# Sequence variants of a minibinder against a RidA family protein

The target is a RidA family protein from Actinomycetota. Its site combines an N-terminal segment containing a short β-strand with a nearby helix and the loop that follows it.

Target sequence: MRPAHEPIVPAGRESEYAEWHLAPAVRVGDTVYCSGVLGTRPDGSVPADLSEEVAQAFENLAEVLAAAGLELAHVVDLLTFHRDLATEVPAFMQGRDRYLAAPWPAWTAIGAAQLGGGLPGVRLEIKATAQAPSTPAAPHERNDR

Starting binder, 92 residues: GEVVTVERERSVTLSRRGDDYEATVRERIKVNGKVAELEVTATIDREEGIIISKYERKYPKEKLSPAEEAAFRKGYREIAREAYRLARAMAA

The predicted pose of the binder on its target:
């Protein structure tokens, strides 16, 4: 019996799938469920500045979505985890608004005592769900800024 | 403020590895005269239902402005999406 979901494993994430048994994303029909994404740089470091960590998290999410054929505009639901919710959410909202636009996704923000498996300096983790368009083709969706 | 000029040269290779389908999108991107060579291969393993992406990113060694970095990251994401879409289209 074949499972209903397709694991999506972006380049450089193969050990997570093979060793940690988590898929960076899974596709079920037109819906993509992403594993939690951190604001870590490619070398694994965490930006000292919170606004940079937020931006890096959205860049990392965008890369996962690209491997699934999607972009940030397809995100319909965000669950975000914050080390210090009350003090960090305003900076998160500012950074989010640089990457997302209306129509806005659903969003829940939760405080968490420990993130990223305890990696020092992590203040943010993003769990996103995205929806592919059901229309077979859009003629031109290129919007260069 | 610096004007960002982007030129792109893209090629696509579609192939079949046994029962698996592959799409490789390779792109040479020039941003303000600085060149990156990007390649993404998306493979669909039809038996296990796993979609695997592999990539090579050869970015320029010169210092990049934030706008130049953003342009290269955008280019990478675009070819990653295209590779995925092409591989799925072949597997449909």
């Amino acid at each position: 019996m074949r499972p209903a979901h397709e694991p999506i494993v972006p380049a450089g994430r193969e050990s997570e799938y093979a060793e940690w048994h988590l898929a960076p994303a899974v596709r079920v029909g037109d819906t993509v469920y992403c594993s939690g994404v951190l604001g870590t740089r490619p070398d694994g470091s965490v930006p000292a500045d919170l606004s940079e960590e937020v931006a890096q998290a959205f860049e990392n999410l965008a890369e996962v979505l690209a491997a699934a054929g999607l972009e940030l505009a397809h995100v319909v639901d965000l669950l975000t985890f914050h080390r210090d919710l009350a003090t960090e959410v305003p900076a998160f909202m500012q950074g989010r608004d640089r990457y997302l636009a209306a129509p806005w996704p659903a969003w829940t923000a939760i405080g968490a005592a420990q993130l990223g498996g305890g990696l020092p300096g992590v203040r943010l983790e993003i769990k996103a769900t995205a929806q592919a368009p059901s229309t077979p083709a859009a003629p031109h969706e290129r919007n260069d800024r | 403020g610096e004007v960002v000029t982007v030129e792109r040269e893209r090629s696509v290779t579609l192939s079949r590895r046994g029962d698996d389908y592959e799409a490789t999108v390779r792109e040479r991107i020039k941003v303000n005269g600085k060149v990156a060579e990007l390649e993404v291969t998306a493979t669909i393993d039809r038996e296990e239902g796993i979609i695997i992406s592999k990539y090579e990113r050869k970015y320029p060694k010169e210092k990049l402005s934030p706008a130049e970095e953003a342009a290269f990251r955008k280019g990478y994401r675009e070819i990653a999406r295209e590779a995925y879409r092409l591989a799925r289209a072949m597997a449909a």

Strand 4 of the binder pairs with the target backbone between P7 and A11, while the binder's helix lies across target residues E59 to E71. All structures and binding effects here are computed, not measured. Each variant is compared with its parent sequence, the best design up to that point.

## 1. S53→A

Introduced into the parent sequence, S53→A produces a loss in predicted binding. S53, on strand 4, pairs with the backbone of target A11. Alanine could in principle do the same, yet the variant cannot be placed reliably on the target, so the loss is unexplained. Serine stays.

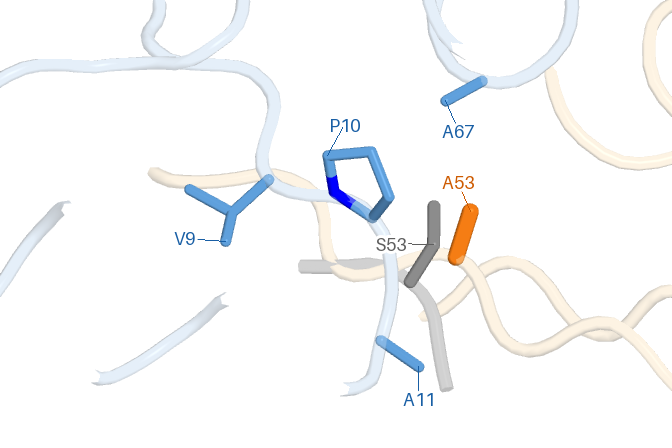
S53→A near target V9, P10, A11 and A67, with the old side chain gray, the new one orange and target residues blue. Dashes in these pictures mark polar contacts in a single prediction; the discussion ignores those that don't recur across predictions.

## 2. I50→R

For I50→R, the computed result is parity with the parent. Both side chains rest against target P7 and Y17 from strand 4, so arginine's aliphatic stem may be standing in for isoleucine. The parent is retained.

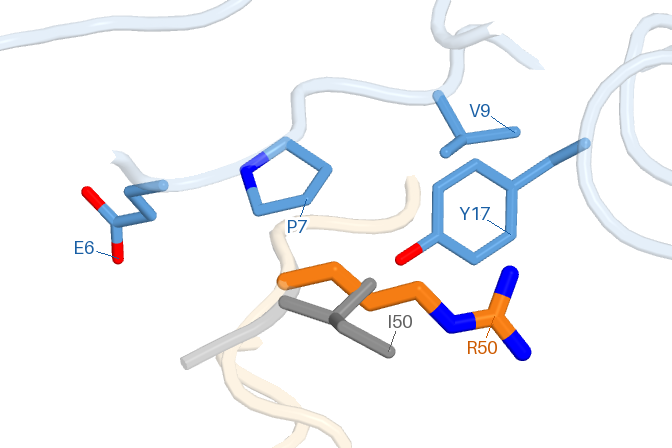
I50→R beside target P7 and Y17.

## 3. I51→A

With I51→A, binding is predicted to improve greatly. This strand 4 position keeps its backbone hydrogen bonds to target P7 and V9 and its contact with E6. Elsewhere, binder Y84 gains a hydrogen bond to target E6 and binder R85 reaches target G69, although binder R46 approaches the like-charged target R2. Removing a branched side chain probably lets strand and helix seat better together. This becomes the parent.

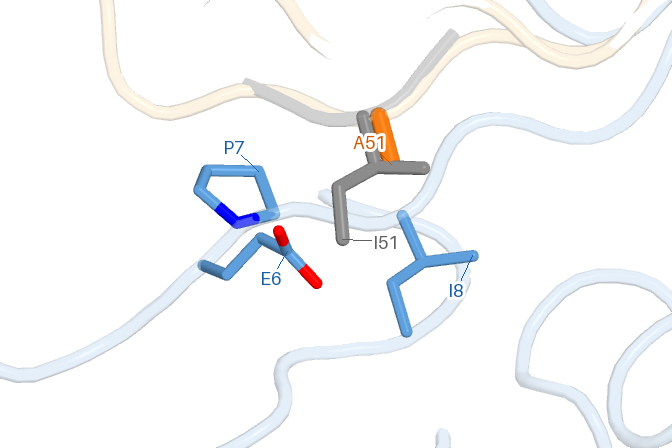
I51→A with target E6, P7 and I8.

## 4. E47→D

E47→D produces no net change in modelled binding. Either acid only grazes target R2 from a binder loop, so shortening the side chain has little to disturb. Glutamate remains.

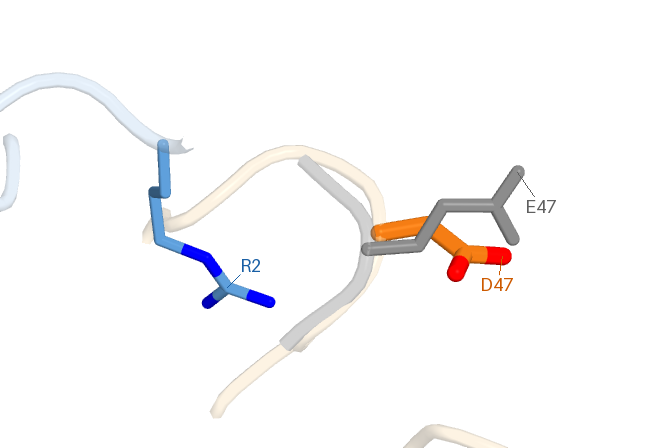
E47→D near target R2.

## 5. I44→Y and G49→N

Together, I44→Y and G49→N give a predicted gain over the parent. Both original residues only skim the target. Now Y44, on strand 3, lies against target E6, while N49, on strand 4, contacts target R2 and E6 and hydrogen-bonds to the backbone of P3 and H5, a task that suits an amide.

Binder R88 also trades its proximity to target R27 for packing against E6, which binder A51 no longer touches. Both mutations are carried forward, and their contributions cannot be separated.

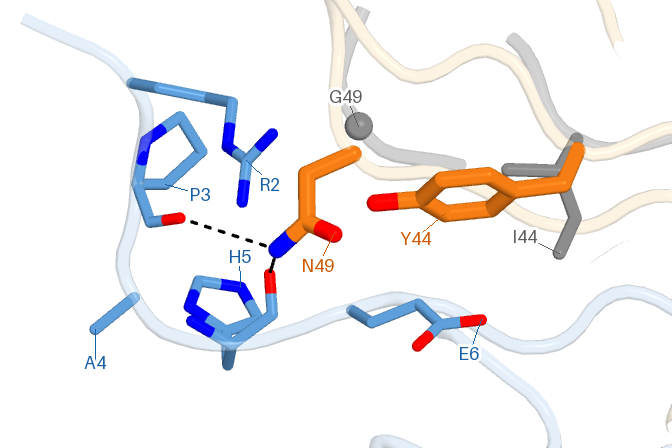
I44→Y and G49→N along target R2 to E6.

## 6. A51→R

For A51→R, predicted binding deteriorates sharply. Alanine pairs with the backbone of target P7 and V9, whereas the arginine variant has no dependable binding geometry. Taken with the isoleucine comparison, this suggests that there is little room for a side chain here. Alanine is kept.

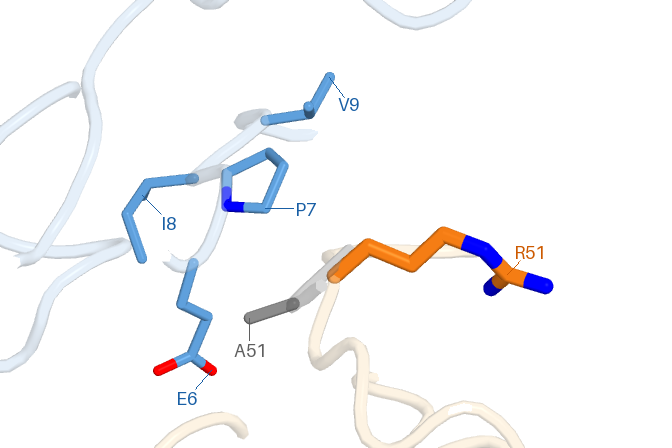
A51→R with target E6 to V9.

## 7. R85→E

Placed in the parent, R85→E produces a large loss in predicted binding. From the binder helix, arginine covers target G69 and hydrogen-bonds to its backbone. Glutamate hardly reaches it, and binder R81 loses contact with target E71. The likely reason is that a carboxylate cannot donate a hydrogen bond to a backbone carbonyl. R85 stays.

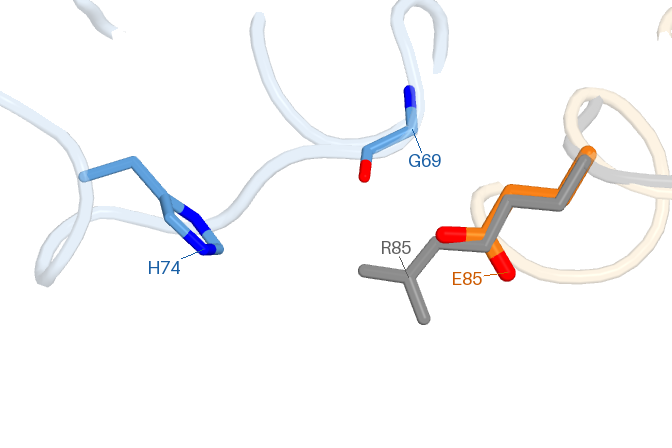
R85→E near target G69 and H74.

## 8. Y55→G

The computed result for Y55→G is a gain over the parent. Tyrosine on strand 4 leans on target A11, which glycine scarcely meets. Binder R77 adds a contact with target E63, and binder R88 is again near target R27. These changes do not clearly explain the gain, though the ring may have hindered the overall fit. G55 joins the parent.

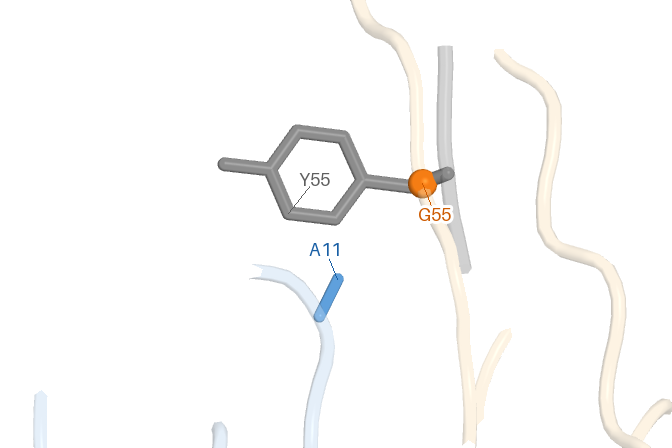
Y55→G beside target A11.

## 9. R81→I

With R81→I, binding is expected to persist essentially unchanged. Isoleucine covers the same target residues from the helix, A66, G69, L70 and E71, although binder R77 loses target E63. Position 81 seems to supply packing more than charge. The mutation is not adopted.

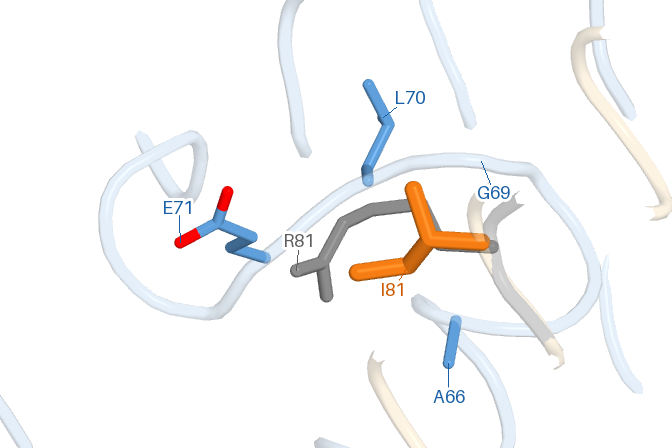
R81→I with target A66, G69, L70 and E71.

## 10. I52→L

I52→L makes no net difference to predicted binding. Both isomers contact target V9 from strand 4, and this hydrophobic contact appears indifferent to where the side chain branches. Isoleucine remains.

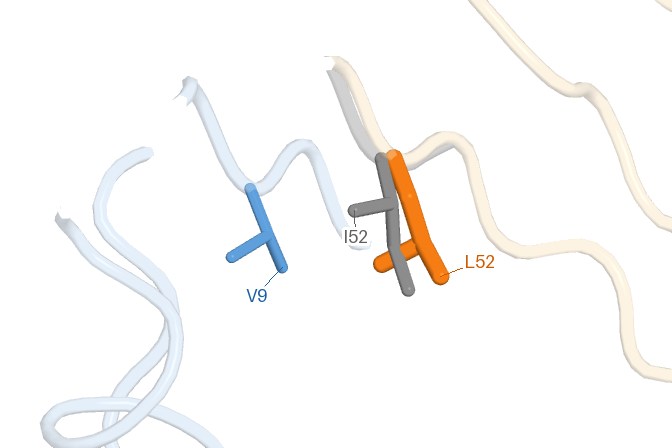
I52→L beside target V9.

## 11. S53→L

For S53→L, modelled binding is level with the parent. Leucine preserves the backbone pairing with target V9 and A11 and the contact with P10, and also reaches target A67. The serine hydroxyl thus looks dispensable, but the extra packing brings no clear benefit. The parent stands.

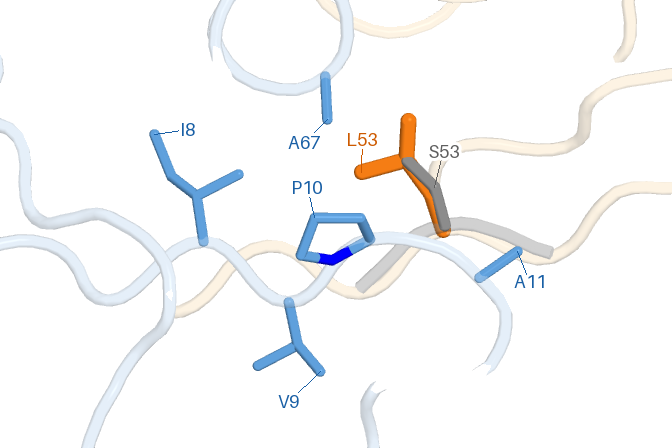
S53→L with target I8 to A11 and A67.

## 12. I50→L

With I50→L, predicted binding holds steady. Leucine still meets target P7 and Y17, while target I8 gains contact with binder A51 and loses it with binder Y84. As with arginine, a stretch of aliphatic surface seems sufficient. I50 is retained.

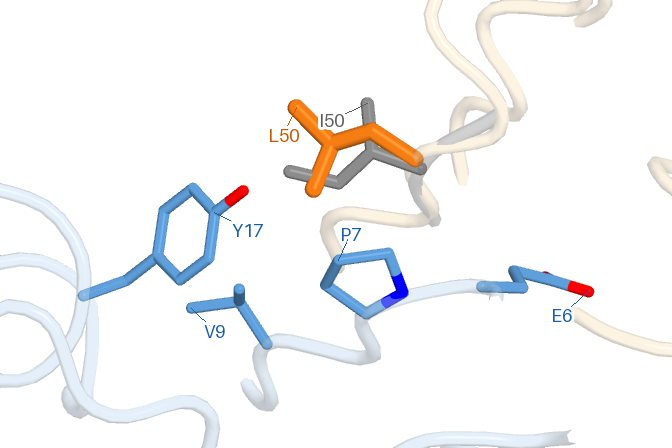
I50→L beside target P7 and Y17.

## 13. R85→P and R88→A

Introduced together, R85→P and R88→A produce a large loss in predicted binding. In the parent, R85 hydrogen-bonds to target G69 and R88 forms a salt bridge with target E6. The variant yields no trustworthy complex. Neither new side chain can make those interactions, and proline may also distort the helix, but the blame cannot be apportioned. Neither is kept.

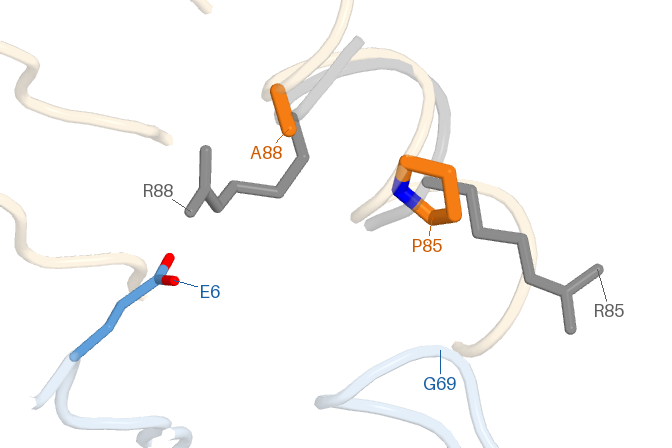
R85→P and R88→A near target E6 and G69.

## 14. S53→F

For S53→F, the computed result is a severe loss relative to the parent. Serine sits against target V9, P10 and A11, but the variant's placement is uncertain. An aromatic ring may be too bulky where leucine fits, although size alone cannot explain the loss with alanine in the starting sequence. Serine stays.

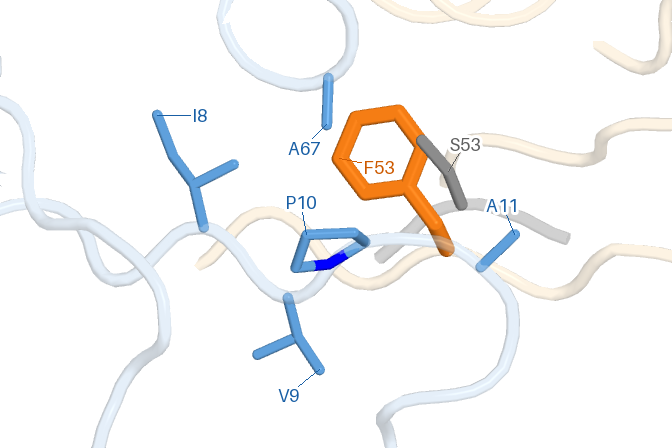
S53→F with target I8 to A11 and A67.

## 15. R46→Q and R57→K

With R46→Q and R57→K, binding is predicted to stay about the same. Loop position 46 loses its backbone hydrogen bond to target R2, while lysine on strand 4 preserves the salt bridge to target E63, suggesting that either cation serves. Binder R81 gains a hydrogen bond to the backbone of target L70. The parent is unchanged.

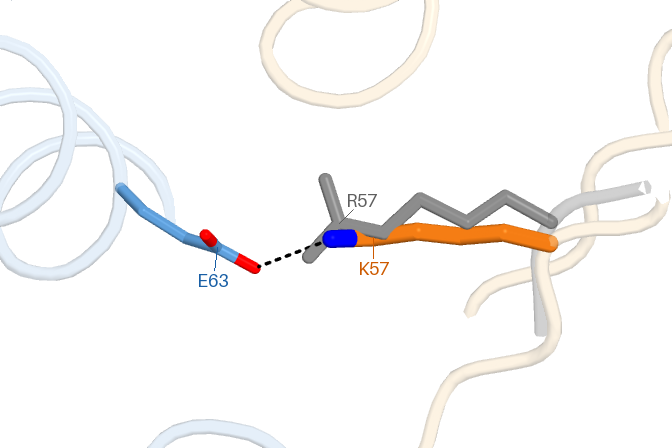
R57→K beside target E63.

## 16. Y84→W and R88→I

Combining Y84→W with R88→I produces a steep drop in predicted binding. From the helix, Y84 hydrogen-bonds to target E6 and R27 and nestles against I8 and A67 to G69, while R88 pairs with target E6. No reliable arrangement emerges for the variant. Tryptophan is larger and lacks the hydroxyl, and isoleucine has no charge, so either could be responsible. Both are dropped.

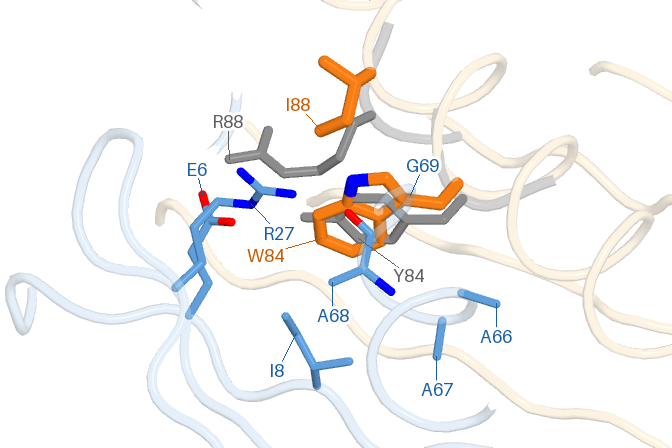
Y84→W and R88→I with target E6, I8, R27 and A66 to G69.

## 17. R81→L

For R81→L, the prediction is parity with the parent. Leucine maintains the contacts with target A66 and G69 to E71, although binder R77 and A80 lose touch with A66. Like isoleucine, it points to a packing role for this position. Arginine remains.

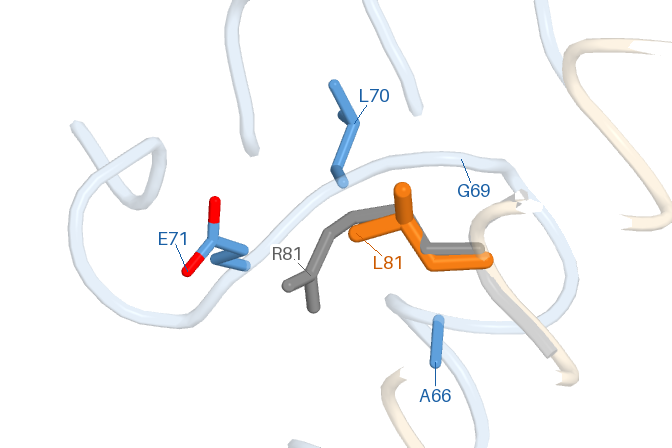
R81→L with target A66, G69, L70 and E71.

## 18. R77→K and Y84→H

With R77→K and Y84→H, predicted binding deteriorates greatly. On the helix, K77 keeps the salt bridge to target E59 but loses A66. H84 contacts target A67 and hydrogen-bonds to its backbone, giving up tyrosine's bonds to target E6 and R27 and its wider packing. Among other shifts, binder R85 loses its hydrogen bond to target G69. The contacts make histidine the likelier cause, though it is not tested alone. Neither mutation is kept.

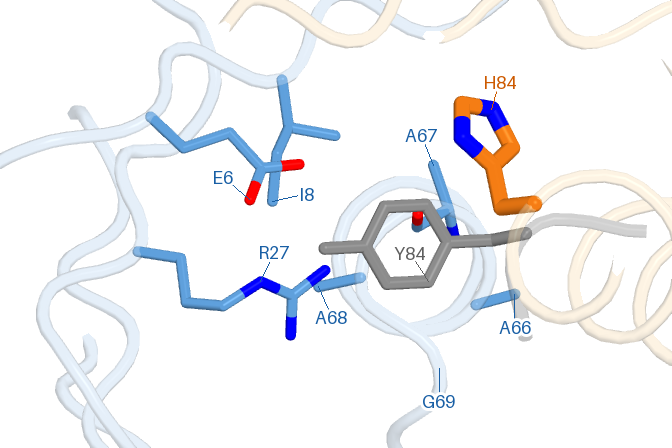
Y84→H with target E6, I8, R27 and A66 to G69.

## The best design and what the target favors

The best design carries I44→Y, G49→N, I51→A and Y55→G, and is predicted to bind far better than the start.

Final sequence: GEVVTVERERSVTLSRRGDDYEATVRERIKVNGKVAELEVTATYDREENIAISKGERKYPKEKLSPAEEAAFRKGYREIAREAYRLARAMAA

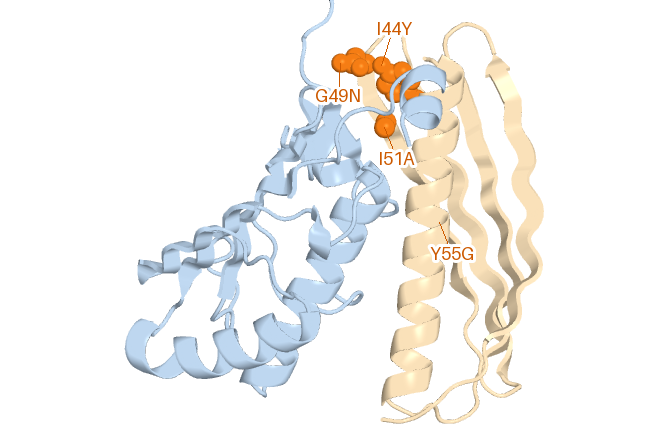
The final complex, with the target pale blue, the binder pale orange and side chains that differ from the start as orange spheres.

Along binder strand 4, the predictions favor backbone pairing with target P7, V9 and A11, with a small alanine at 51 and glycine over tyrosine at 55. Binder Y44 and N49, as a pair, extend the interface along the target's N-terminus. Binder positions 50, 52 and 81 accept the alternatives tried, all of which offer aliphatic surface, and 53 takes serine or leucine.

On the binder helix, the predictions favor Y84 spanning the target's strand and helix, a hydrogen-bond donor at 85 for target G69, and R88 beside target E6, although 84 and 88 are varied only in double mutants. Basic residues at binder 57, 73 and 77 complement target E63 and E59. The changes to avoid are bulk at 51, alanine or phenylalanine at 53, glutamate at 85, and paired substitutions that strip the polar contacts from 84, 85 or 88.